The target was a sulfotransferase domain-containing protein from Bruchini.

Target sequence: MTENLVAVKGTKVSKPYLDYLDEFYNFPVRDQDVWICGYPKSGTTWTQEMVWMIMNNLDVEGAKEDIHFRVPFIELSWNNRSEKKDMPEPFRDSFGFIKKKYESGPVCMKTHLSWALLPSEIQENLKKPKAQHGPRKWCG

Starting minibinder sequence: MSKEEQDEILEKAVVIQLEKLKKRFKEKIKEAEEKEGDEEVKEDVEEEYHEIMSDFNFIMVLVKNRGNNKAVEYIKEFMEELKELFEEFKKK

Computed backbone of the complex, before any changes:
Amino acid sequence: MTENLVAVKGTKVSKPYLDYLDEFYNFPVRDQDVWICGYPKSGTTWTQEMVWMIMNNLDVEGAKEDIHFRVPFIELSWNNRSEKKDMPEPFRDSFGFIKKKYESGPVCMKTHLSWALLPSEIQENLKKPKAQHGPRKWCG
Amino acid sequence: MSKEEQDEILEKAVVIQLEKLKKRFKEKIKEAEEKEGDEEVKEDVEEEYHEIMSDFNFIMVLVKNRGNNKAVEYIKEFMEELKELFEEFKKK
Repeated sequence: MTENLVAVKGTKVSKPYLDYLDEFYNFPVRDQDVWICGYPKSGTTWTQEMVWMIMNNLDVEGAKEDIHFRVPFIELSWNNRSEKKDMPEPFRDSFGFIKKKYESGPVCMKTHLSWALLPSEIQENLKKPKAQHGPRKWCG
Repeated sequence: MSKEEQDEILEKAVVIQLEKLKKRFKEKIKEAEEKEGDEEVKEDVEEEYHEIMSDFNFIMVLVKNRGNNKAVEYIKEFMEELKELFEEFKKK
């Protein structure tokens, strides 16, 4: 679906993302959470695993769960798929999944979206979750 | 699981990954030296270096906040070794 890319605030995103960006801009942010941000090579699988394990007191049994349930990828559910209704919640409704996880403690989550598209509470420095940035950094 | 057992697991996991990444980075440098003049391969080495340093700087912050000084020292030593490897690579 690369032919359906559009530019939003200097970032090229898939057209289906347009349906979610306003909700993301207003998404609740918490200081206790960890955001793994940046370009696709940022936050290698091992890094995501280690961050999660540190946040969860080295729970090796819990670490057997699929990473998508432990480190939600925010825009994972933003694709328009006809069979979406039958998928597990992080693939079907990432926002709802994260909000449920908020009830259970600190959350580690991942996004490839640029700074300009992040929730207003982050952009305005109203909330300051710990954030890992890739080498290309938030340029814009 | 006790805090001590958790810290030991963390220390071991860190060391294992540090050794794996150091080996992989050395292999990437060797590949770049064999393909002298290939700017894409040189850029790949630089990108990997910066990604590894960023990842472990972040992990070090989390490990330090947890109070695991042994793991912090392992990470610091690794980052210095990687920096030396990268600086030597750039001189070529």

All structures and changes in binding described here came from computation, and none was measured.

## Mutant 1

The binder received arginine in place of Gln6, serine in place of Leu10, leucine in place of Phe58 and phenylalanine in place of Leu62. Benchmarked against the starting design, this mutant ranked far lower for predicted binding and was discarded. It adopted a different pose, in which Arg6 lost the hydrogen bond to the target's Asn57 backbone and Ser10 gave up packing on target Leu58. Binder residue 58 left the patch around target Val34 and Ala131 for Trp138, while Phe62 met target Val34, Ile54 and Met55. No single mutation could be blamed.

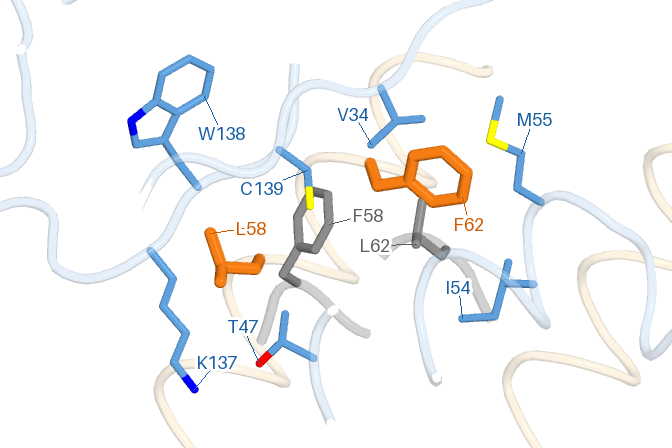
Leucine in place of Phe58 and phenylalanine in place of Leu62, near target Val34, Ile54, Met55 and Trp138, with old side chains gray, new ones orange and target residues blue. These views use one predicted model apiece and draw its polar contacts as dashes; the text counts only contacts that most of the models share.

## Mutant 2

Here glutamine in place of the binder's Glu51 kept predicted binding about steady, and the starting design remained the current lead. The glutamate had rested against target Lys41, whereas the neutral amide only grazed target Gln132 and Gly134. Any charge attraction to that lysine apparently mattered little.

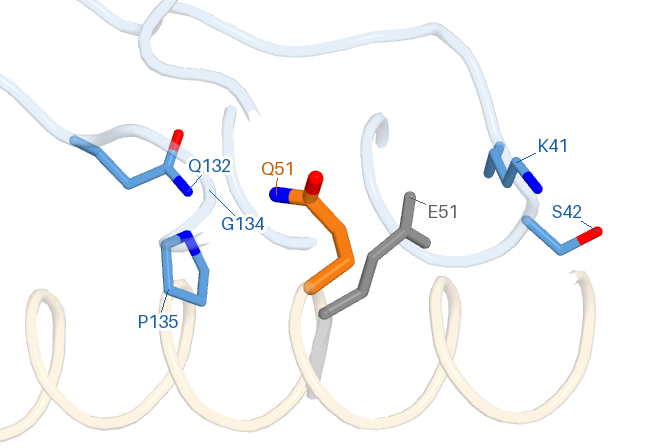
Glutamine in place of Glu51, with target Lys41, Gln132 and Gly134.

## Mutant 3

With isoleucine in place of the binder's Phe58, predicted affinity rose, and this mutant became the current lead. The ring, on the second helix, had lain against target Val34, Val51, Lys130, Ala131 and Gln132. Isoleucine retained Val34, Ala131 and Gln132, while binder Ile59 reached target Thr47 and binder Val61 reached target Lys130. The smaller hydrophobic side chain may have let the helix seat better.

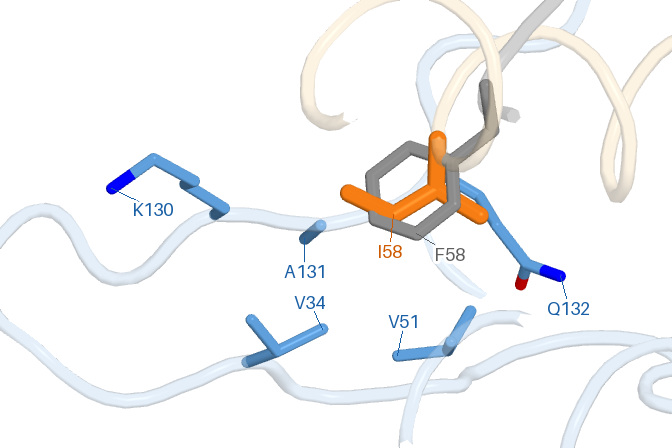
Isoleucine in place of Phe58, with target Val34, Val51, Lys130, Ala131 and Gln132.

## Mutant 4

Asparagine was entered in place of the binder's Lys35. Predicted affinity was roughly maintained, and the mutation was not kept. Neither side chain at this loop position made lasting contact with the target, which probably explained the indifference.

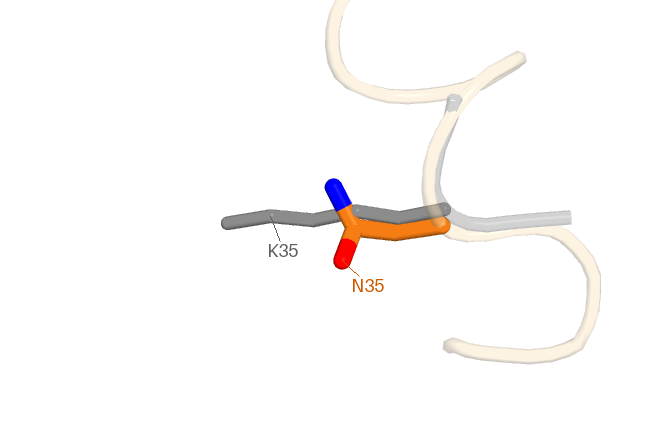
Asparagine in place of Lys35, with no target residue close enough to draw.

## Mutant 5

For histidine in place of the binder's Gln6, the predicted effect on binding was unfavorable, so the current lead stood. This first-helix glutamine had hydrogen-bonded to the backbone of target Asn57 and leaned on target Leu58. Histidine kept only the latter contact, and binder Ile9 came away from that leucine. The ring seemed to offer nothing in exchange for these losses.

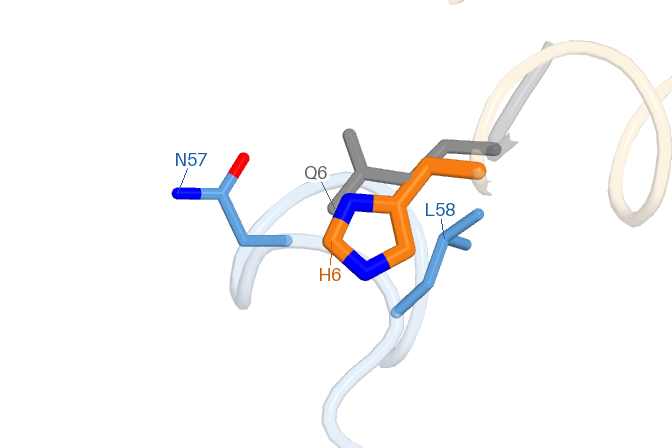
Histidine in place of Gln6, with target Asn57 and Leu58.

## Mutant 6

Compared with the current lead, the mutant with asparagine in place of binder Asp55 ranked about equally for predicted binding and was set aside. The similarly shaped amide preserved the hydrogen bonds to target Thr47 and Gln132, suggesting that the negative charge was dispensable.

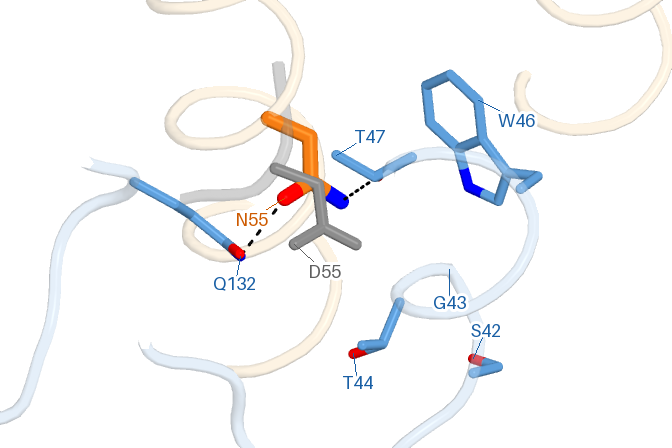
Asparagine in place of Asp55, with target Thr47 and Gln132.

## Mutant 7

Here isoleucine in place of the binder's Gln6 raised predicted binding, and the mutation was carried forward. Isoleucine could not form the backbone hydrogen bond, but it packed against both Asn57 and Leu58 of the target. Binder Ala13, Leu62 and Val63 gained contacts with target Met50, Val34 and Ile54, respectively, although binder Ile59 lost some of its own. Nonpolar packing apparently repaid the missing bond, as histidine's had not.

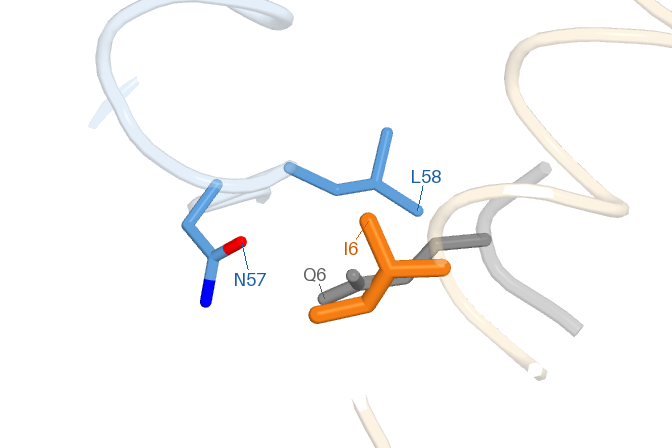
Isoleucine in place of Gln6, with target Asn57 and Leu58.

## Mutant 8

With valine in place of Leu10, valine in place of Ala13, asparagine in place of Asp55 and methionine in place of Arg66, the binder's predicted affinity fell sharply, and all were rejected. Residue 10 shifted from target Met50 and Ile54 to Leu58, while residue 13 stayed on target Met50. Asn55 bonded to target Thr47 but not Gln132, and Met66 forfeited the hydrogen bond to target Asn57. Asn55 had been tolerated alone, which pointed toward the other mutations or their combination.

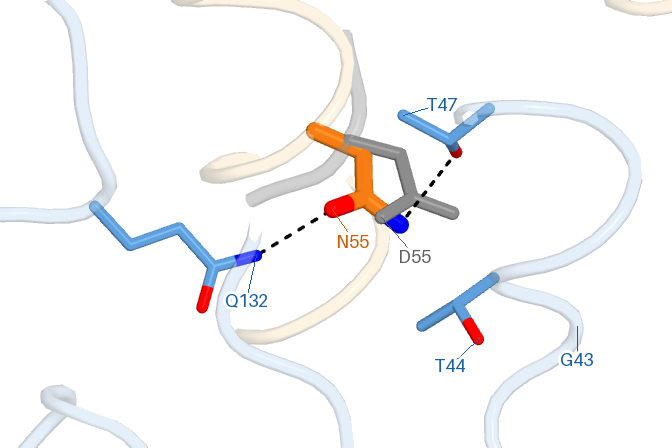
Asparagine in place of Asp55, with target Thr44, Thr47 and Gln132.

## Mutant 9

Leucine was entered in place of the binder's Gln17. Predicted affinity worsened greatly, and glutamine was retained. Leucine kept the contact with target Trp46 and added Met50, but binder Leu10, Ile59 and Leu62 lost target Met50, Trp46 and Val34, respectively. Although leucine suited these nonpolar partners chemically, its branched shape may have unsettled the surrounding packing.

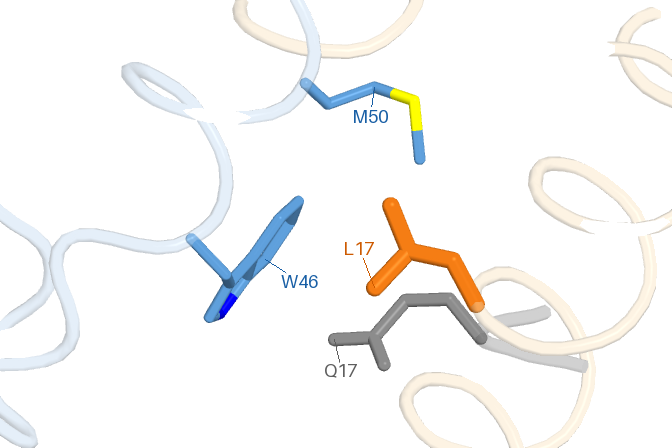
Leucine in place of Gln17, with target Trp46 and Met50.

## Mutant 10

For tyrosine in place of the binder's His50, the predicted effect on binding was essentially neutral, leaving the current lead unchanged. Histidine had touched target Pro135, and the larger ring lay against target Tyr39 instead. One contact seemed to substitute for the other.

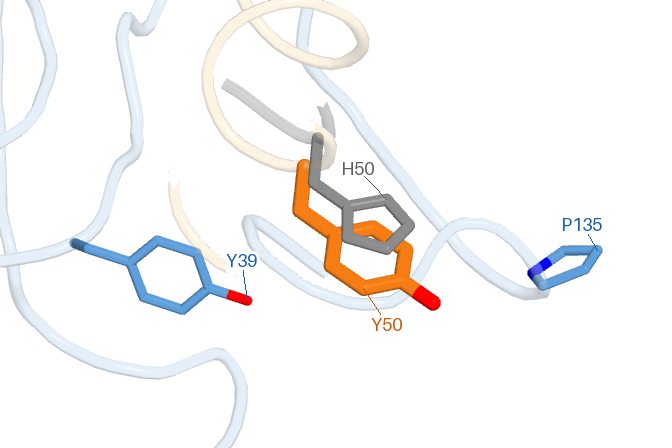
Tyrosine in place of His50, with target Tyr39 and Pro135.

## Mutant 11

Benchmarked against the current lead, the mutant with tyrosine in place of binder Arg66 ranked far lower for predicted binding and was dropped. Arginine had packed along target Ile54 and hydrogen-bonded to target Asn57. The mutant could not be placed reliably on the target, so its contacts were unknown. A rigid ring plausibly could not reproduce arginine's flexible reach.

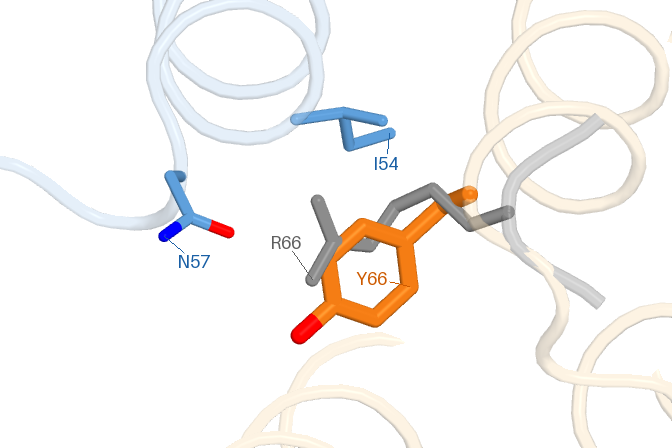
Tyrosine in place of Arg66, laid onto the earlier design's pose, with target Ile54 and Asn57.

## Mutant 12

Here tyrosine in place of the binder's Phe56 lowered predicted binding substantially and was not adopted. Both rings packed against target Trp46, and target Met50 merely exchanged binder Ala13 for Ile59. The contacts did not explain so large a loss, though the added hydroxyl may have been poorly suited to nonpolar surroundings.

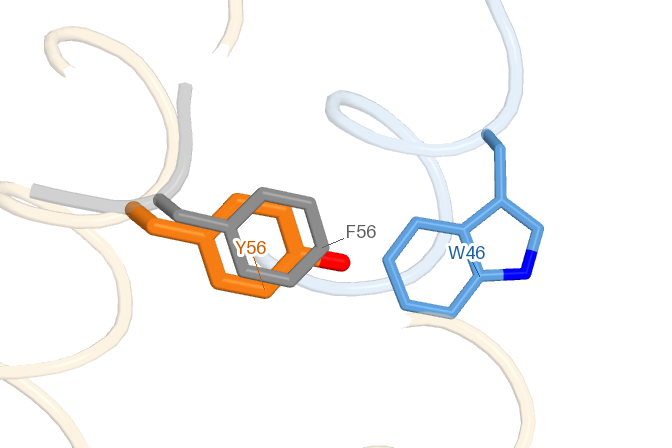
Tyrosine in place of Phe56, with target Trp46.

## Mutant 13

With leucine in place of the binder's Ile59, predicted affinity fell steeply, and the current lead was kept. Isoleucine had touched target Trp46, and leucine extended to Met50 and Val51 as well. However, binder Leu10 and Ala13 lost target Met50, and binder Leu62 lost target Val34. Moving the side-chain branch outward may have displaced these neighbors.

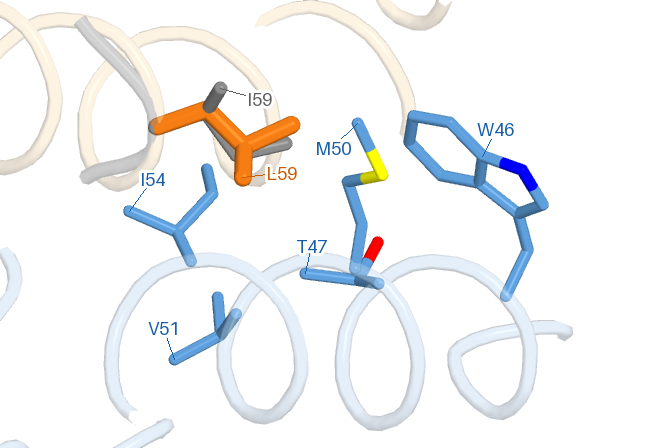
Leucine in place of Ile59, with target Trp46, Met50 and Val51.

## Mutant 14

Tyrosine was entered in place of the binder's Asp55. Predicted affinity worsened, and the mutation was abandoned. The hydrogen bonds to target Thr47 and Gln132 gave way to packing on target Ile36, Thr47 and Gln48. New bonds formed elsewhere, to target Gly43 and Thr44, but binder Leu10 and Ala13 left target Met50, and binder Ile59 left target Trp46. The ring's bulk probably shifted the helices.

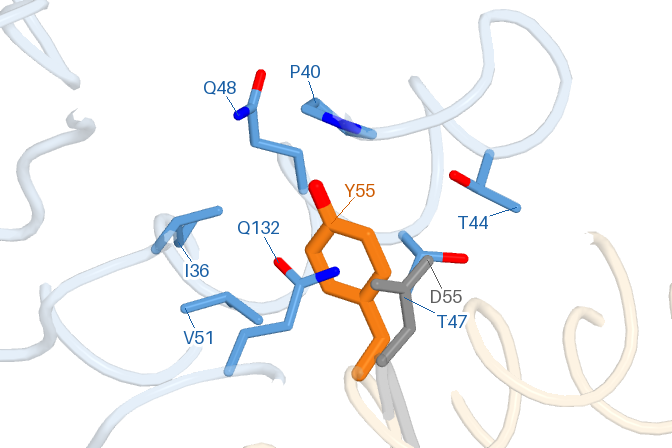
Tyrosine in place of Asp55, with target Ile36, Thr47, Gln48 and Gln132.

## Mutant 15

For a binder with glycine in place of Asp55, methionine in place of Phe56, leucine in place of Ile58 and glutamate in place of Val61, the predicted effect on binding was favorable. This mutant became the current lead.

Gly55 surrendered the hydrogen bonds to target Thr47 and Gln132, while Met56 maintained packing on target Trp46. Residue 58, which had touched only target Ala131 in the preceding lead, now also met Val34, Val51, Lys130 and Gln132. Glu61 stayed against target Lys130, adding a complementary charge. Binder Gln17 and Leu21 gained target Met50 and Trp46, respectively, and the binder's Glu51 backbone bonded to target Gln132, although Ile6, Leu10 and Ala13 of the binder shed contacts. Removing the side chain at 55 may have allowed a closer approach, but no mutation could be credited individually.

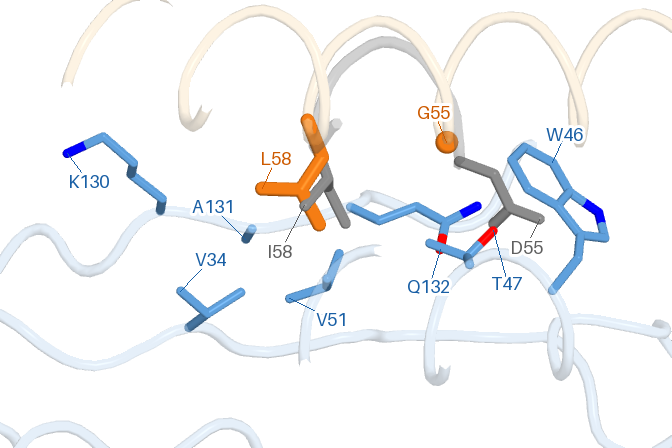
Leucine in place of Ile58 and glycine in place of Asp55, with target Val34, Thr47, Val51, Lys130, Ala131 and Gln132.

## Mutant 16

Compared with the current lead, the mutant with methionine in place of binder Arg66 ranked lower for predicted binding and was discarded. Methionine lost the hydrogen bond to target Asn57 and only brushed target Ile54, from which binder Leu10 and Val63 also withdrew. Arginine's polar tip seemed to help secure this end of the interface.

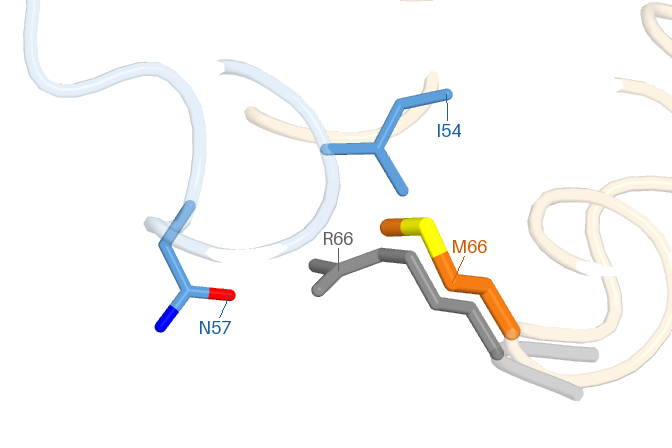
Methionine in place of Arg66, with target Ile54 and Asn57.

## Mutant 17

Here glutamate in place of the binder's Ile9 left predicted binding about steady, and isoleucine was retained. Both residues touched target Leu58. Glutamate's methylene groups may have supplied enough packing while its charge faced solvent.

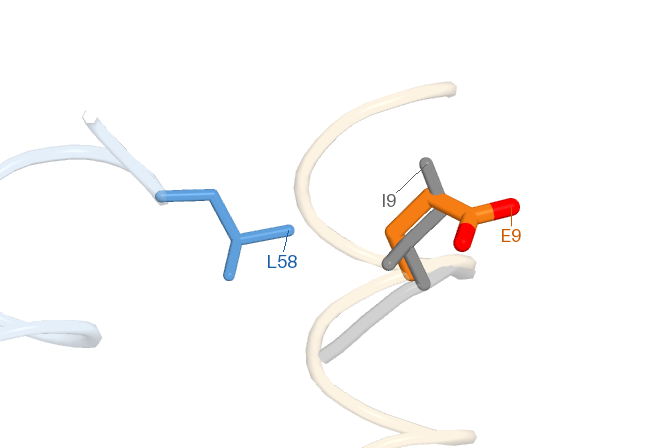
Glutamate in place of Ile9, with target Leu58.

## Mutant 18

With lysine in place of the binder's Arg66, predicted affinity fell, and the current lead stood. Lysine kept both the positive charge and the hydrogen bond to target Asn57, and it packed on target Ile54, while binder Ile6 slipped from target Asn57 to Leu58. These contacts did not readily explain the decline, but arginine's broad guanidinium group may have offered better bonding geometry.

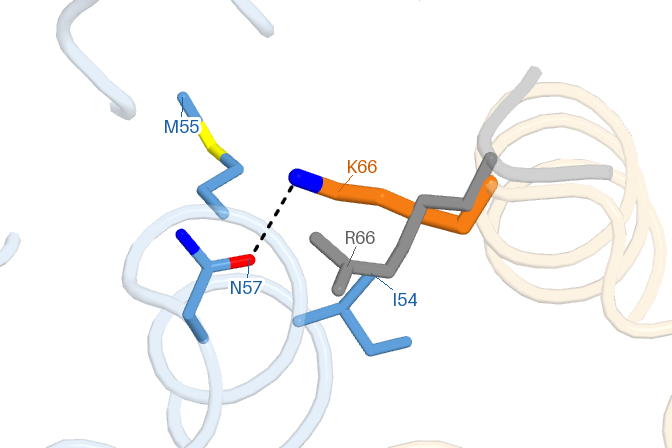
Lysine in place of Arg66, with target Ile54, Met55 and Asn57.

## Overall design and target preferences

Mutant 15 was the best overall, with a confidently modelled interface and far better predicted binding than the starting design. It differed from that design by carrying Ile6, Gly55, Met56, Leu58 and Glu61.

Final sequence: MSKEEIDEILEKAVVIQLEKLKKRFKEKIKEAEEKEGDEEVKEDVEEEYHEIMSGMNLIMELVKNRGNNKAVEYIKEFMEELKELFEEFKKK

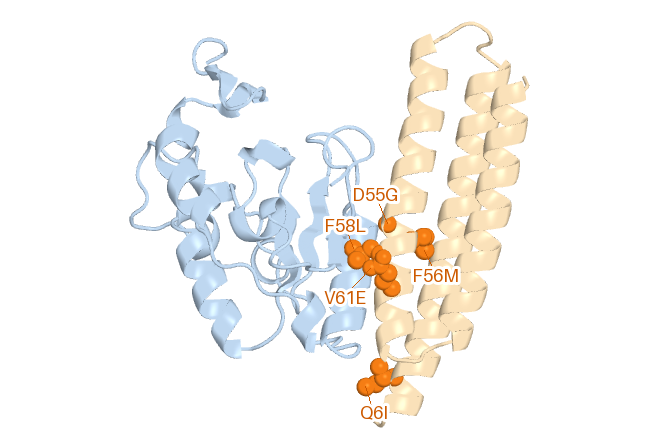
The final complex, with the target pale blue, the binder pale orange and side chains that differ from the start shown as orange spheres.

The predictions favored closely fitted, mostly nonpolar packing from both binder helices. Around target Trp46 and Met50, they favored the binder's Gln17, Leu21 and Ile59, with phenylalanine or methionine at 56. The target surface formed by Val34, Val51 and Lys130 to Gln132 suited an aliphatic residue at binder position 58, supported by Leu62. Glycine at 55 and glutamate at 61 were supported only as part of a combination. Near target Ile54, Asn57 and Leu58, the favored binder residues were Ile6 and Arg66, with Leu10 and Val63 supplying further packing. Binder positions 9, 35, 50 and 51 tolerated the substitutions tried.

The predictions argued against histidine at binder position 6, leucine at 17 or 59, tyrosine at 55 or 56, and every tested replacement for Arg66. Extra contacts at a mutated residue did not ensure better predicted binding, particularly when its neighbors lost their own.